Nanobody variants against an actinomycete DUF6917 protein

The target was a DUF6917 domain-containing protein from Actinomycetes, and the sequence used may represent only one domain of it. The binding site lay across several β-strands, their neighboring loops and part of a helix.

Target sequence: MRDNGSKREVTGTLVKVLAYRQDDRGRCLETFTSRCVRTGEIHELVTTTDTDPEAPIGPVGFLGFAEIDRAGVLDRGDEVWIGTKLLGTVLGFDASHFPDQHAILIHNGRTITGEDVGLEPEQQVRFRAW

Starting nanobody: EVQLVESGGGLVQPGGSLTLSCAASGSTSSIQGMAWYRQAPGKKRELVAGILIFGRTKYMDSVKGRFTISRDNAKNSVYLQMNSLRAEDTAVYYCTALVGFTSKDDEQEYWGQGTLVTVSS

Modelled complex:
């Protein structure tokens, strides 16, 4: 049972796959554990090995960009799925970065990229409450 | 690939306590969460308790306040402290782990072999 009430599942469509990594992102995540997302917004999906959302984020891998299809609220701890594959769990959110993009940080345990795991444009991304 | 080994099951009287342990080994860095399920004879398998890598926990209603799940990340282990045991808690308890996808060929859901808990006078 969760401390929060129930919520609708947020879904998106992968619109671009990425293939690069960054050894040291260097920024701390937003202090808020939730982010409201609206239909049509495009969010960057980024993987990390970090588990402490209050420490500067170290190495990251870039999965890609997803356009939000079903609006809602994302929370730290939400599972991120593509098809039957769990990519990881939401660690937190980056308020903005070059070029003013919003990023969702996902703990996978490795710095996987979209190409590493064979992501393709037009795949559905689901953010499921834990 | 992840291997899960449960221990700690046994026979206990109603009102007693047991601690179940589950050690994970192998490719454990991508574990997103671990959980205990149980299955009594003739019943469906049900989630008992789960714990995320970030420390959040959840419990089925009938065990709240009696069972506590905890995690030792250094040992890649989870524990289920079961107090105030009742006959209804008799079941085979299974440890599970869900891992993040890192390769097209990897399984993502892993199960242990189970450990029997019997609550009987």

In the starting model, the nanobody's CDR1 hydrogen-bonded to target Thr89 and Asn108. CDR2 lay against target residues including Arg76, Gly77, Leu91 and Trp130, while CDR3 ran along the target strand from Lys85 to Leu87. Both chains are numbered sequentially, without an antibody numbering scheme.

All structures and binding outcomes here were computed, and none was measured. Each variant was made from, and compared with, the parent sequence, meaning the best design up to that point. Mutations always refer to the nanobody.

1. V99L/F101Y was favored by the calculation. In CDR3, Leu99 only grazed target Leu86, as valine had. Tyr101 kept the phenylalanine's packing against target Lys85 and Val117 and its main-chain hydrogen bonds to Leu86 and Asn108, but no longer packed against Leu87. These contacts did not explain the predicted gain, and neither mutation could be credited alone. Both entered the parent sequence.

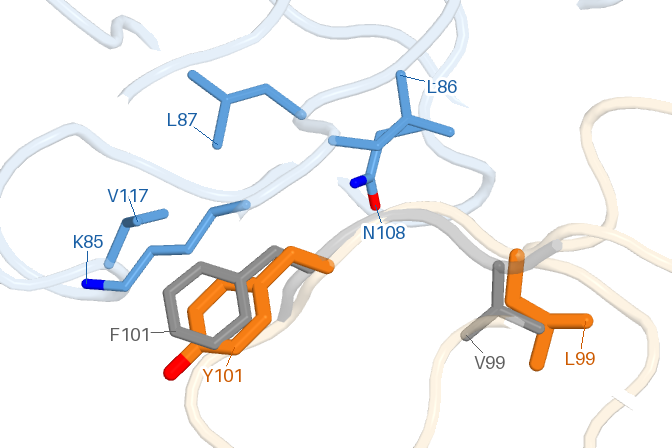
F101Y and V99L near target Lys85, Leu86, Leu87, Asn108 and Val117, with old side chains in gray, new ones in orange and target residues in blue. Each close-up shows one of several predicted models, with close polar atoms joined by dashes; the description keeps to bonds found in a majority of the models.

2. T57K was predicted to be neutral. This CDR2 position sat at the edge of the interface, where threonine brushed target Met1 and Trp130 and lysine brushed Arg2 and Trp130. Neither made a substantial contact, which probably explained why added length and charge mattered so little. Thr57 was retained.

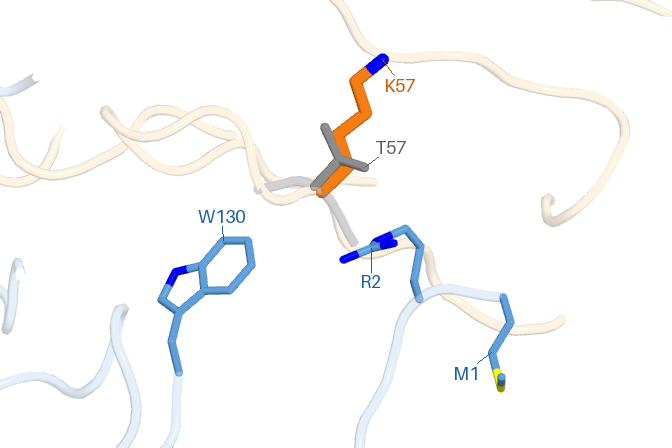
T57K beside target Met1, Arg2 and Trp130.

3. L52N was expected to give a stronger binder. In CDR2, leucine had rested against target Gly77 and Trp130. Asparagine kept the tryptophan contact and hydrogen-bonded to the Gly77 backbone, suggesting that a small amide suited this exposed main chain better than a hydrocarbon did. Binder Arg56 also gained a main-chain hydrogen bond to target Trp130, although binder Phe54 lost contact with target Val90 and His107. The mutation was carried forward.

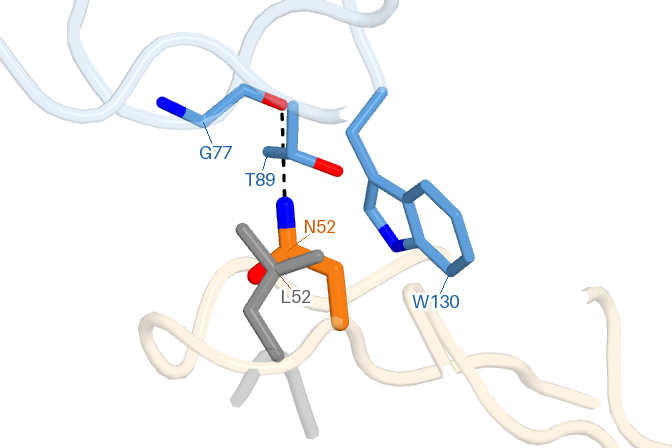
L52N with target Gly77, Thr89 and Trp130.

4. I31R/N52D produced a large predicted loss. In CDR1, Ile31 had scarcely reached target His107, whereas Arg31 hydrogen-bonded to the backbone of target Thr51 and formed a salt bridge with the target's Asp52. The binder's own Asp52 stayed against target Trp130 but lacked the bond to Gly77. The pose shifted, costing binder Ser30 its bond to target Asn108 and binder Gln32 its packing against target Leu86 and Gly88. The new salt bridge apparently could not compensate, and the pair was dropped.

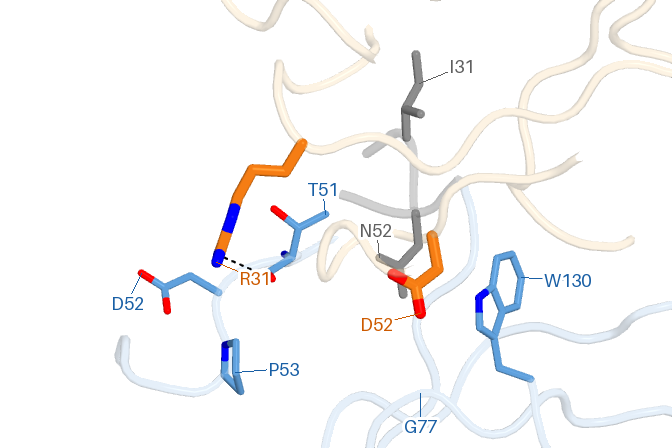
I31R/N52D near target Thr51, Asp52, Gly77 and Trp130, with the old binder superimposed on the new pose.

5. F54Y/Y101E was strongly disfavored by the calculation. In CDR2, Phe54 had lain against target Thr51, Arg76, Thr89 and Leu91. Tyrosine traded Thr51 for Gly77 and hydrogen-bonded to Thr89, while binder Asn52 and Arg56 lost their bonds to the backbone of target Gly77 and Arg76. Glu101 kept its predecessor's contacts and added a salt bridge to target Lys85. Placing a carboxylate beside nonpolar target Val117 may have been costly, as may the rearrangement in CDR2. Neither mutation was kept.

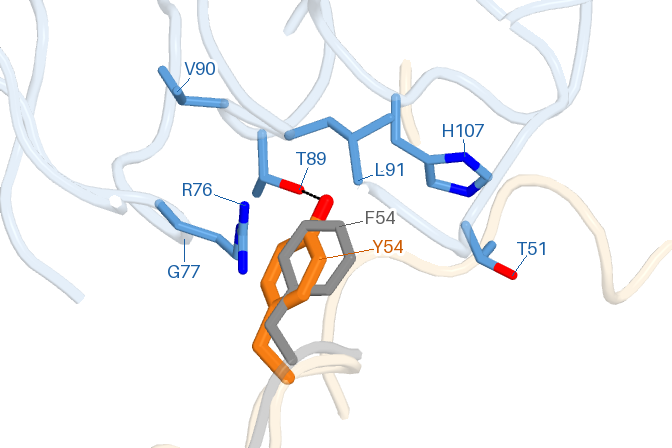
F54Y among target Thr51, Arg76, Gly77, Thr89 and Leu91.

6. T102V was predicted to be tolerated, without benefit. Threonine and valine have similar shapes, and both packed against target Arg110 from this CDR3 position. The hydroxyl therefore seemed to contribute little. The parent sequence was unchanged.

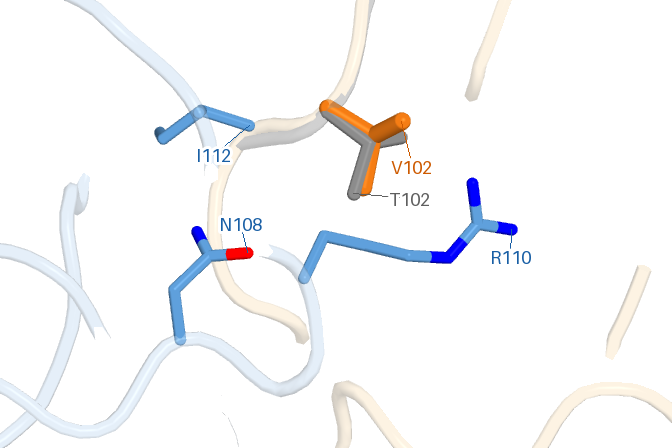
T102V alongside target Asn108, Arg110 and Ile112.

7. N52Y/R56N was expected to be a much weaker binder. Tyr52 remained against target Trp130 and hydrogen-bonded to Glu79 instead of Gly77. Binder Arg56 had packed against target Trp130 and bonded to both that residue and the Arg76 backbone, but the shorter asparagine hardly reached either. Binder Lys58 also came away from target Trp130. This looser hold plausibly outweighed any relief from removing a positive charge near target Arg2. The variant was set aside.

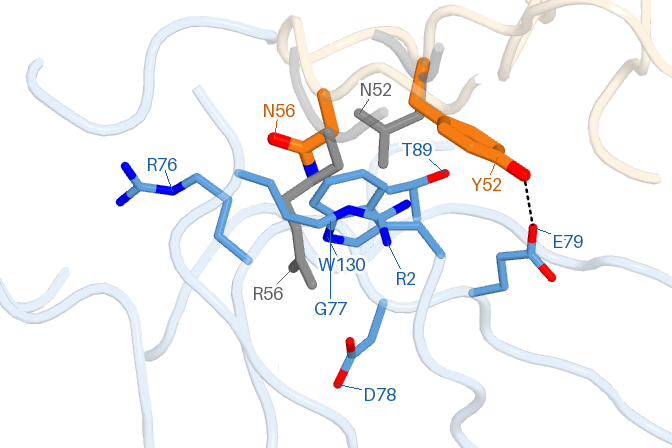
R56N and N52Y with target Arg2, Arg76, Gly77, Glu79 and Trp130.

8. T57V/G100F was predicted to be severely damaging. Binder position 57 remained peripheral. In CDR3, Gly100 had only skimmed the surface, whereas phenylalanine pressed against target Leu86, Gly88, Thr89, His107 and Asn108. Binder Gln32 already used that patch, and it lost its contact with target Gly88 and its bond to the Thr89 backbone. Binder Ser30 lost its bond to target Asn108 too. The ring probably crowded CDR1, although G100F was not tested alone. Both mutations were discarded.

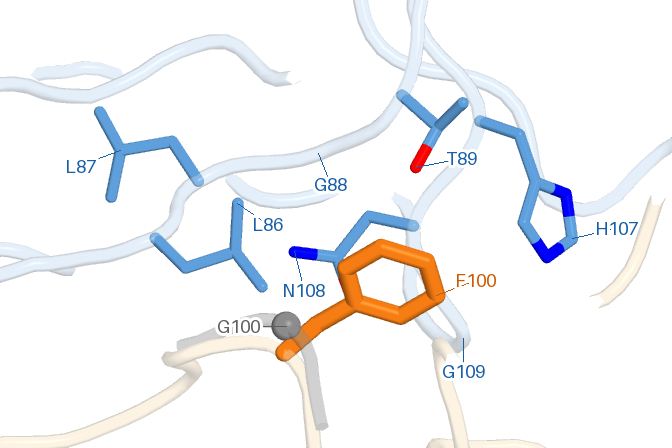
G100F and target Leu86, Gly88, Thr89, His107 and Asn108.

9. I53V/L98W brought a predicted gain. In CDR2, Val53 kept isoleucine's contact with target His107 and added Thr89. In CDR3, Leu98 had packed against target Trp81 and Leu86, whereas tryptophan reached Trp130 and hydrogen-bonded to Glu79. An indole offers both a broad nonpolar face and a hydrogen-bond donor, which may have suited this mixed surface, but the two mutations were not separated. Binder Asn52 and Arg56 lost their respective bonds to target Gly77 and Trp130, so those bonds appeared dispensable here. This variant became the parent sequence.

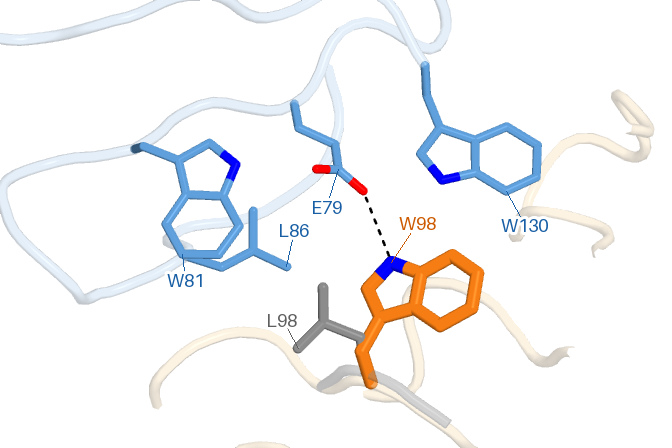
L98W near target Glu79, Trp81, Leu86 and Trp130.

10. T57A left the prediction essentially unchanged. Threonine had made glancing contact with target Met1 and Trp130, and alanine made an equally slight one with Arg2. As with lysine earlier, the side chain seemed too peripheral to matter. The parent sequence kept Thr57.

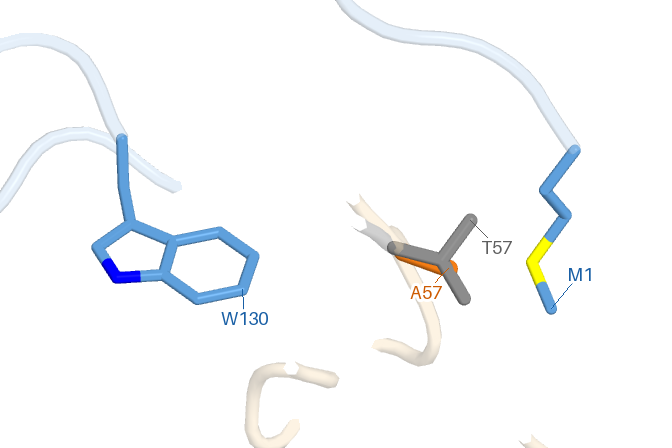
T57A next to target Met1 and Trp130.

11. Y101D/T102P was heavily disfavored by the calculation. Asp101 formed a salt bridge with target Arg110 but gave up tyrosine's packing against Lys85 and Val117 and its main-chain bonds to Leu86 and Asn108. Position 102 left target Arg110 and, as proline, lay against Lys85, Leu87, Ile112 and Val117. Binder Ser30 and Gln32 also lost their bonds to target Asn108. The short charged side chain, the rigid proline or both may have pulled CDR3 out of register with the target strand. Neither was adopted.

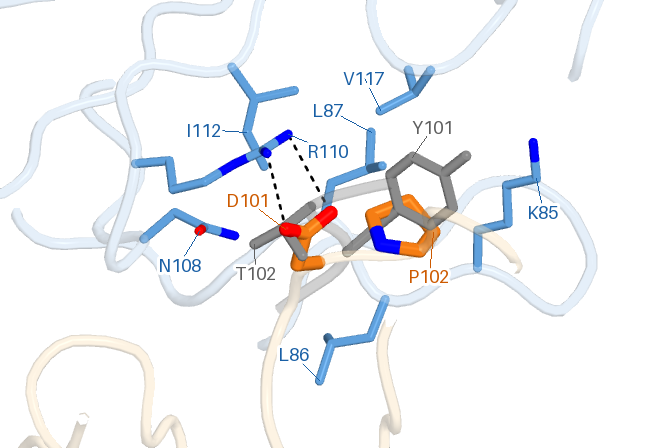
Y101D/T102P with target Lys85, Leu86, Asn108, Arg110, Ile112 and Val117.

12. K58Y/W98K was expected to be a weaker binder. In CDR2, Tyr58 packed against target Trp130 as lysine had. Lys98 replaced tryptophan's hydrogen bond to target Glu79 with a salt bridge and lay against Leu86 instead of Trp130. A flexible charged chain may have been a poor substitute for the indole, though the mutation at 58 could also have contributed. The parent sequence stood.

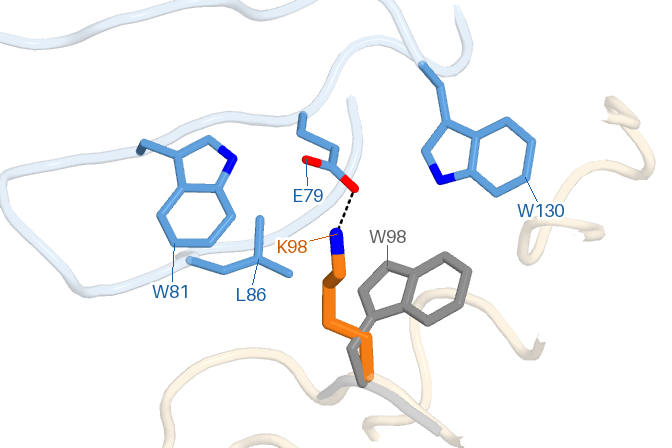
W98K beside target Glu79, Trp81, Leu86 and Trp130.

13. N52D/K58G gave a large predicted loss. Binder Asp52 touched target Trp130 as asparagine had, but Gly58 surrendered lysine's packing on that ring and only brushed Met1. Binder Val53 also lost contact with target Thr89. Reduced cover of the tryptophan was one possible cause. Another was the cost of drawing a carboxylate out of water, consistent with the earlier variant containing N52D. The pair was rejected.

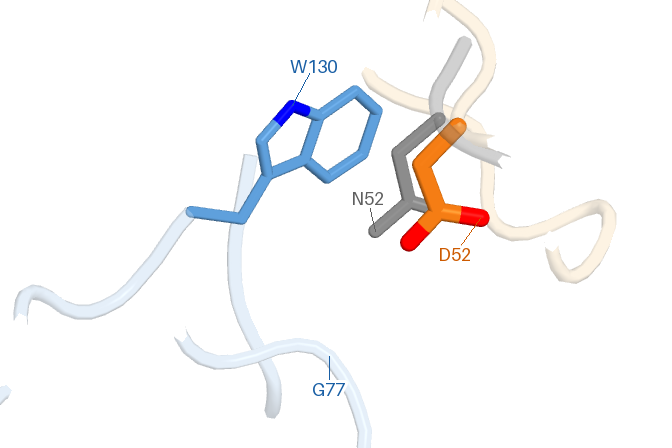
N52D with target Gly77 and Trp130.

14. N52A/F54E was predicted to be highly damaging. Ala52 preserved the contact with target Trp130. Phe54 had spanned target Thr51, Arg76, Thr89, Val90 and Leu91, whereas glutamate packed only against Arg76 and Gly77, without forming a salt bridge. Binder Trp98 also lost its bond to target Glu79. Uncovering the largely nonpolar patch was a likely cause, although the alanine's share was unknown. Neither mutation was retained.

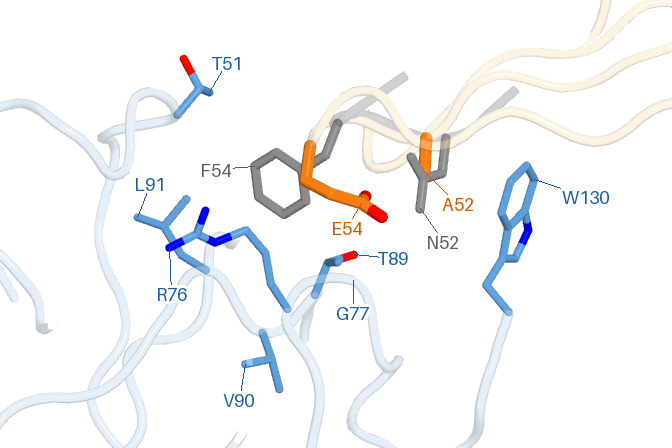
F54E and N52A among target Thr51, Arg76, Gly77, Thr89, Val90, Leu91 and Trp130.

15. S29I was neither favored nor disfavored by the calculation. In CDR1, serine had lightly touched target His107, Asn108 and Gly109, while isoleucine packed against Gly109 and Arg110. Extra nonpolar contact with this polar loop apparently offered little, and Ser29 stayed.

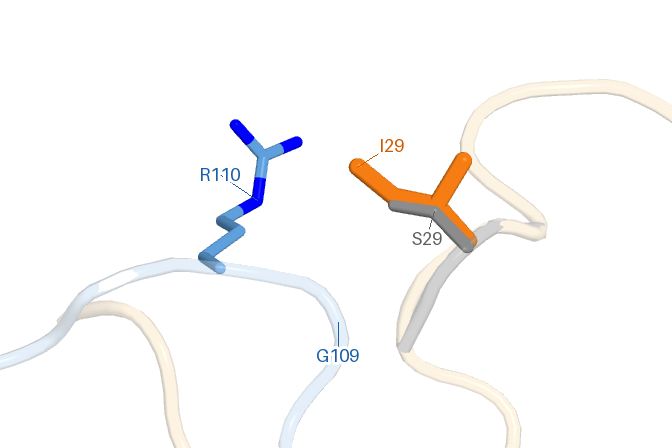
S29I near target Gly109 and Arg110.

16. K58W resulted in a predicted loss. Both side chains lay against target Trp130, but binder Phe54 lost its contact with target Val90. The bulkier ring may have disturbed the seating of CDR2, though so small a change in contacts explained the result only partly. Lys58 was kept.

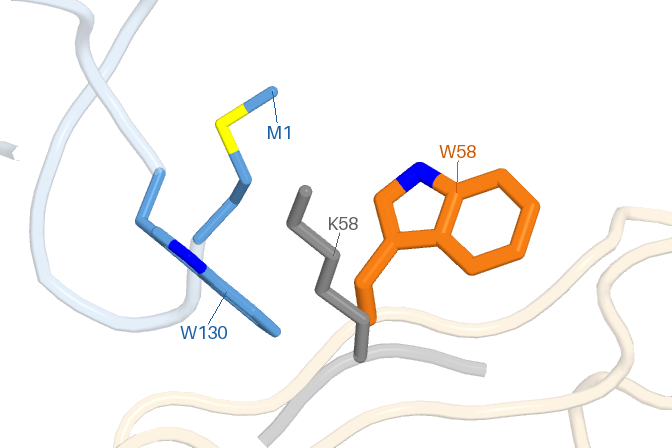
K58W alongside target Met1 and Trp130.

17. R56H was predicted to be tolerated, with no clear gain. Arginine had packed against target Trp130 and Arg2, close to the latter's positive charge. Histidine kept the tryptophan contact and shed both the packing and the like-charge pairing with Arg2, while binder Phe54 gained contact with target Gly77. These effects may have canceled out. The parent sequence retained Arg56.

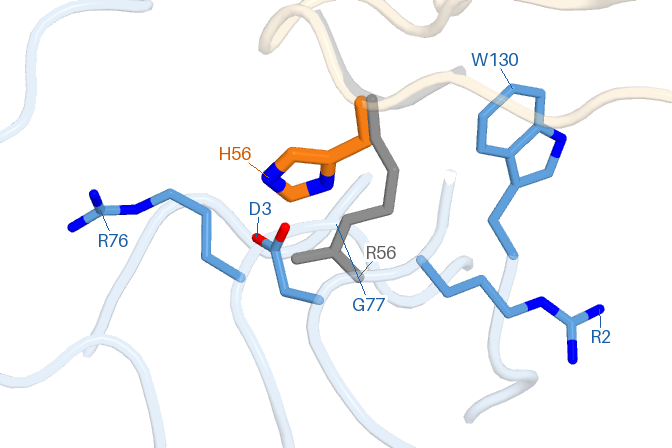
R56H with target Arg2, Arg76, Gly77 and Trp130.

The best design overall was variant 9, which carried L52N/I53V/L98W/V99L/F101Y relative to the start. It was expected to be a much stronger binder than the starting nanobody, and its interface was predicted with confidence.

Final nanobody: EVQLVESGGGLVQPGGSLTLSCAASGSTSSIQGMAWYRQAPGKKRELVAGINVFGRTKYMDSVKGRFTISRDNAKNSVYLQMNSLRAEDTAVYYCTAWLGYTSKDDEQEYWGQGTLVTVSS

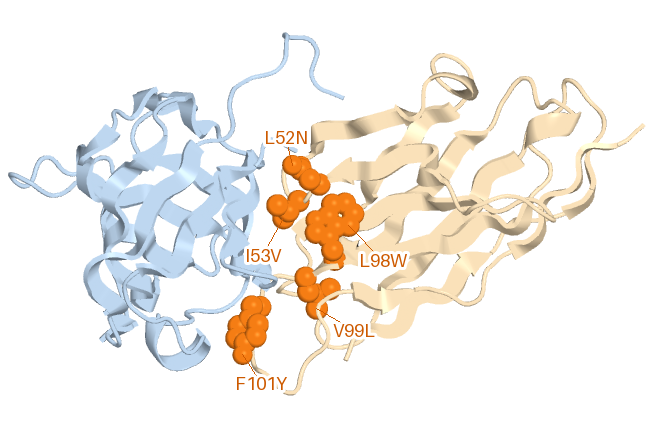
The whole final complex, with the target in pale blue, the binder in pale orange and side chains that differ from the start as orange spheres.

Taken together, the predictions favored a binder that combined hydrogen bonds to the target's backbone with aromatic packing. In CDR1, polar Ser30 and Gln32 bonded to target Asn108, and Gln32 also held target Thr89. Neither was mutated, so their importance was inferred from contacts. In CDR2, the calculation preferred a small neutral amide to leucine at 52, the only predicted gain traced to a single mutation. Nonpolar Val53 and Phe54 covered the patch around target Thr89, while binder Asn52, Arg56 and Lys58 gathered around target Trp130.

In CDR3, the favored design had Trp98 bridging target Glu79 and Trp130, a glycine at 100 that left room for CDR1, and Tyr101 against target Lys85 and Val117, with its main chain paired to Leu86. Binder Gln108 bonded to that same target residue's backbone. Val53, Trp98, Leu99 and Tyr101 had entered the binder in pairs, so their individual worth remained uncertain. Binder positions 29, 56, 57 and 102 accepted the single mutations tried, without predicted benefit.

The predictions argued against tryptophan at binder position 58. They also disfavored variants with acidic residues at 52, 54 or 101, a large ring at 100, proline at 102, or less packing around target Trp130, although that evidence came from paired mutations. Every variant that added a salt bridge was expected to bind more weakly, which suggested that a new charge pair could not be relied on to pay for disturbed packing or lost backbone hydrogen bonds.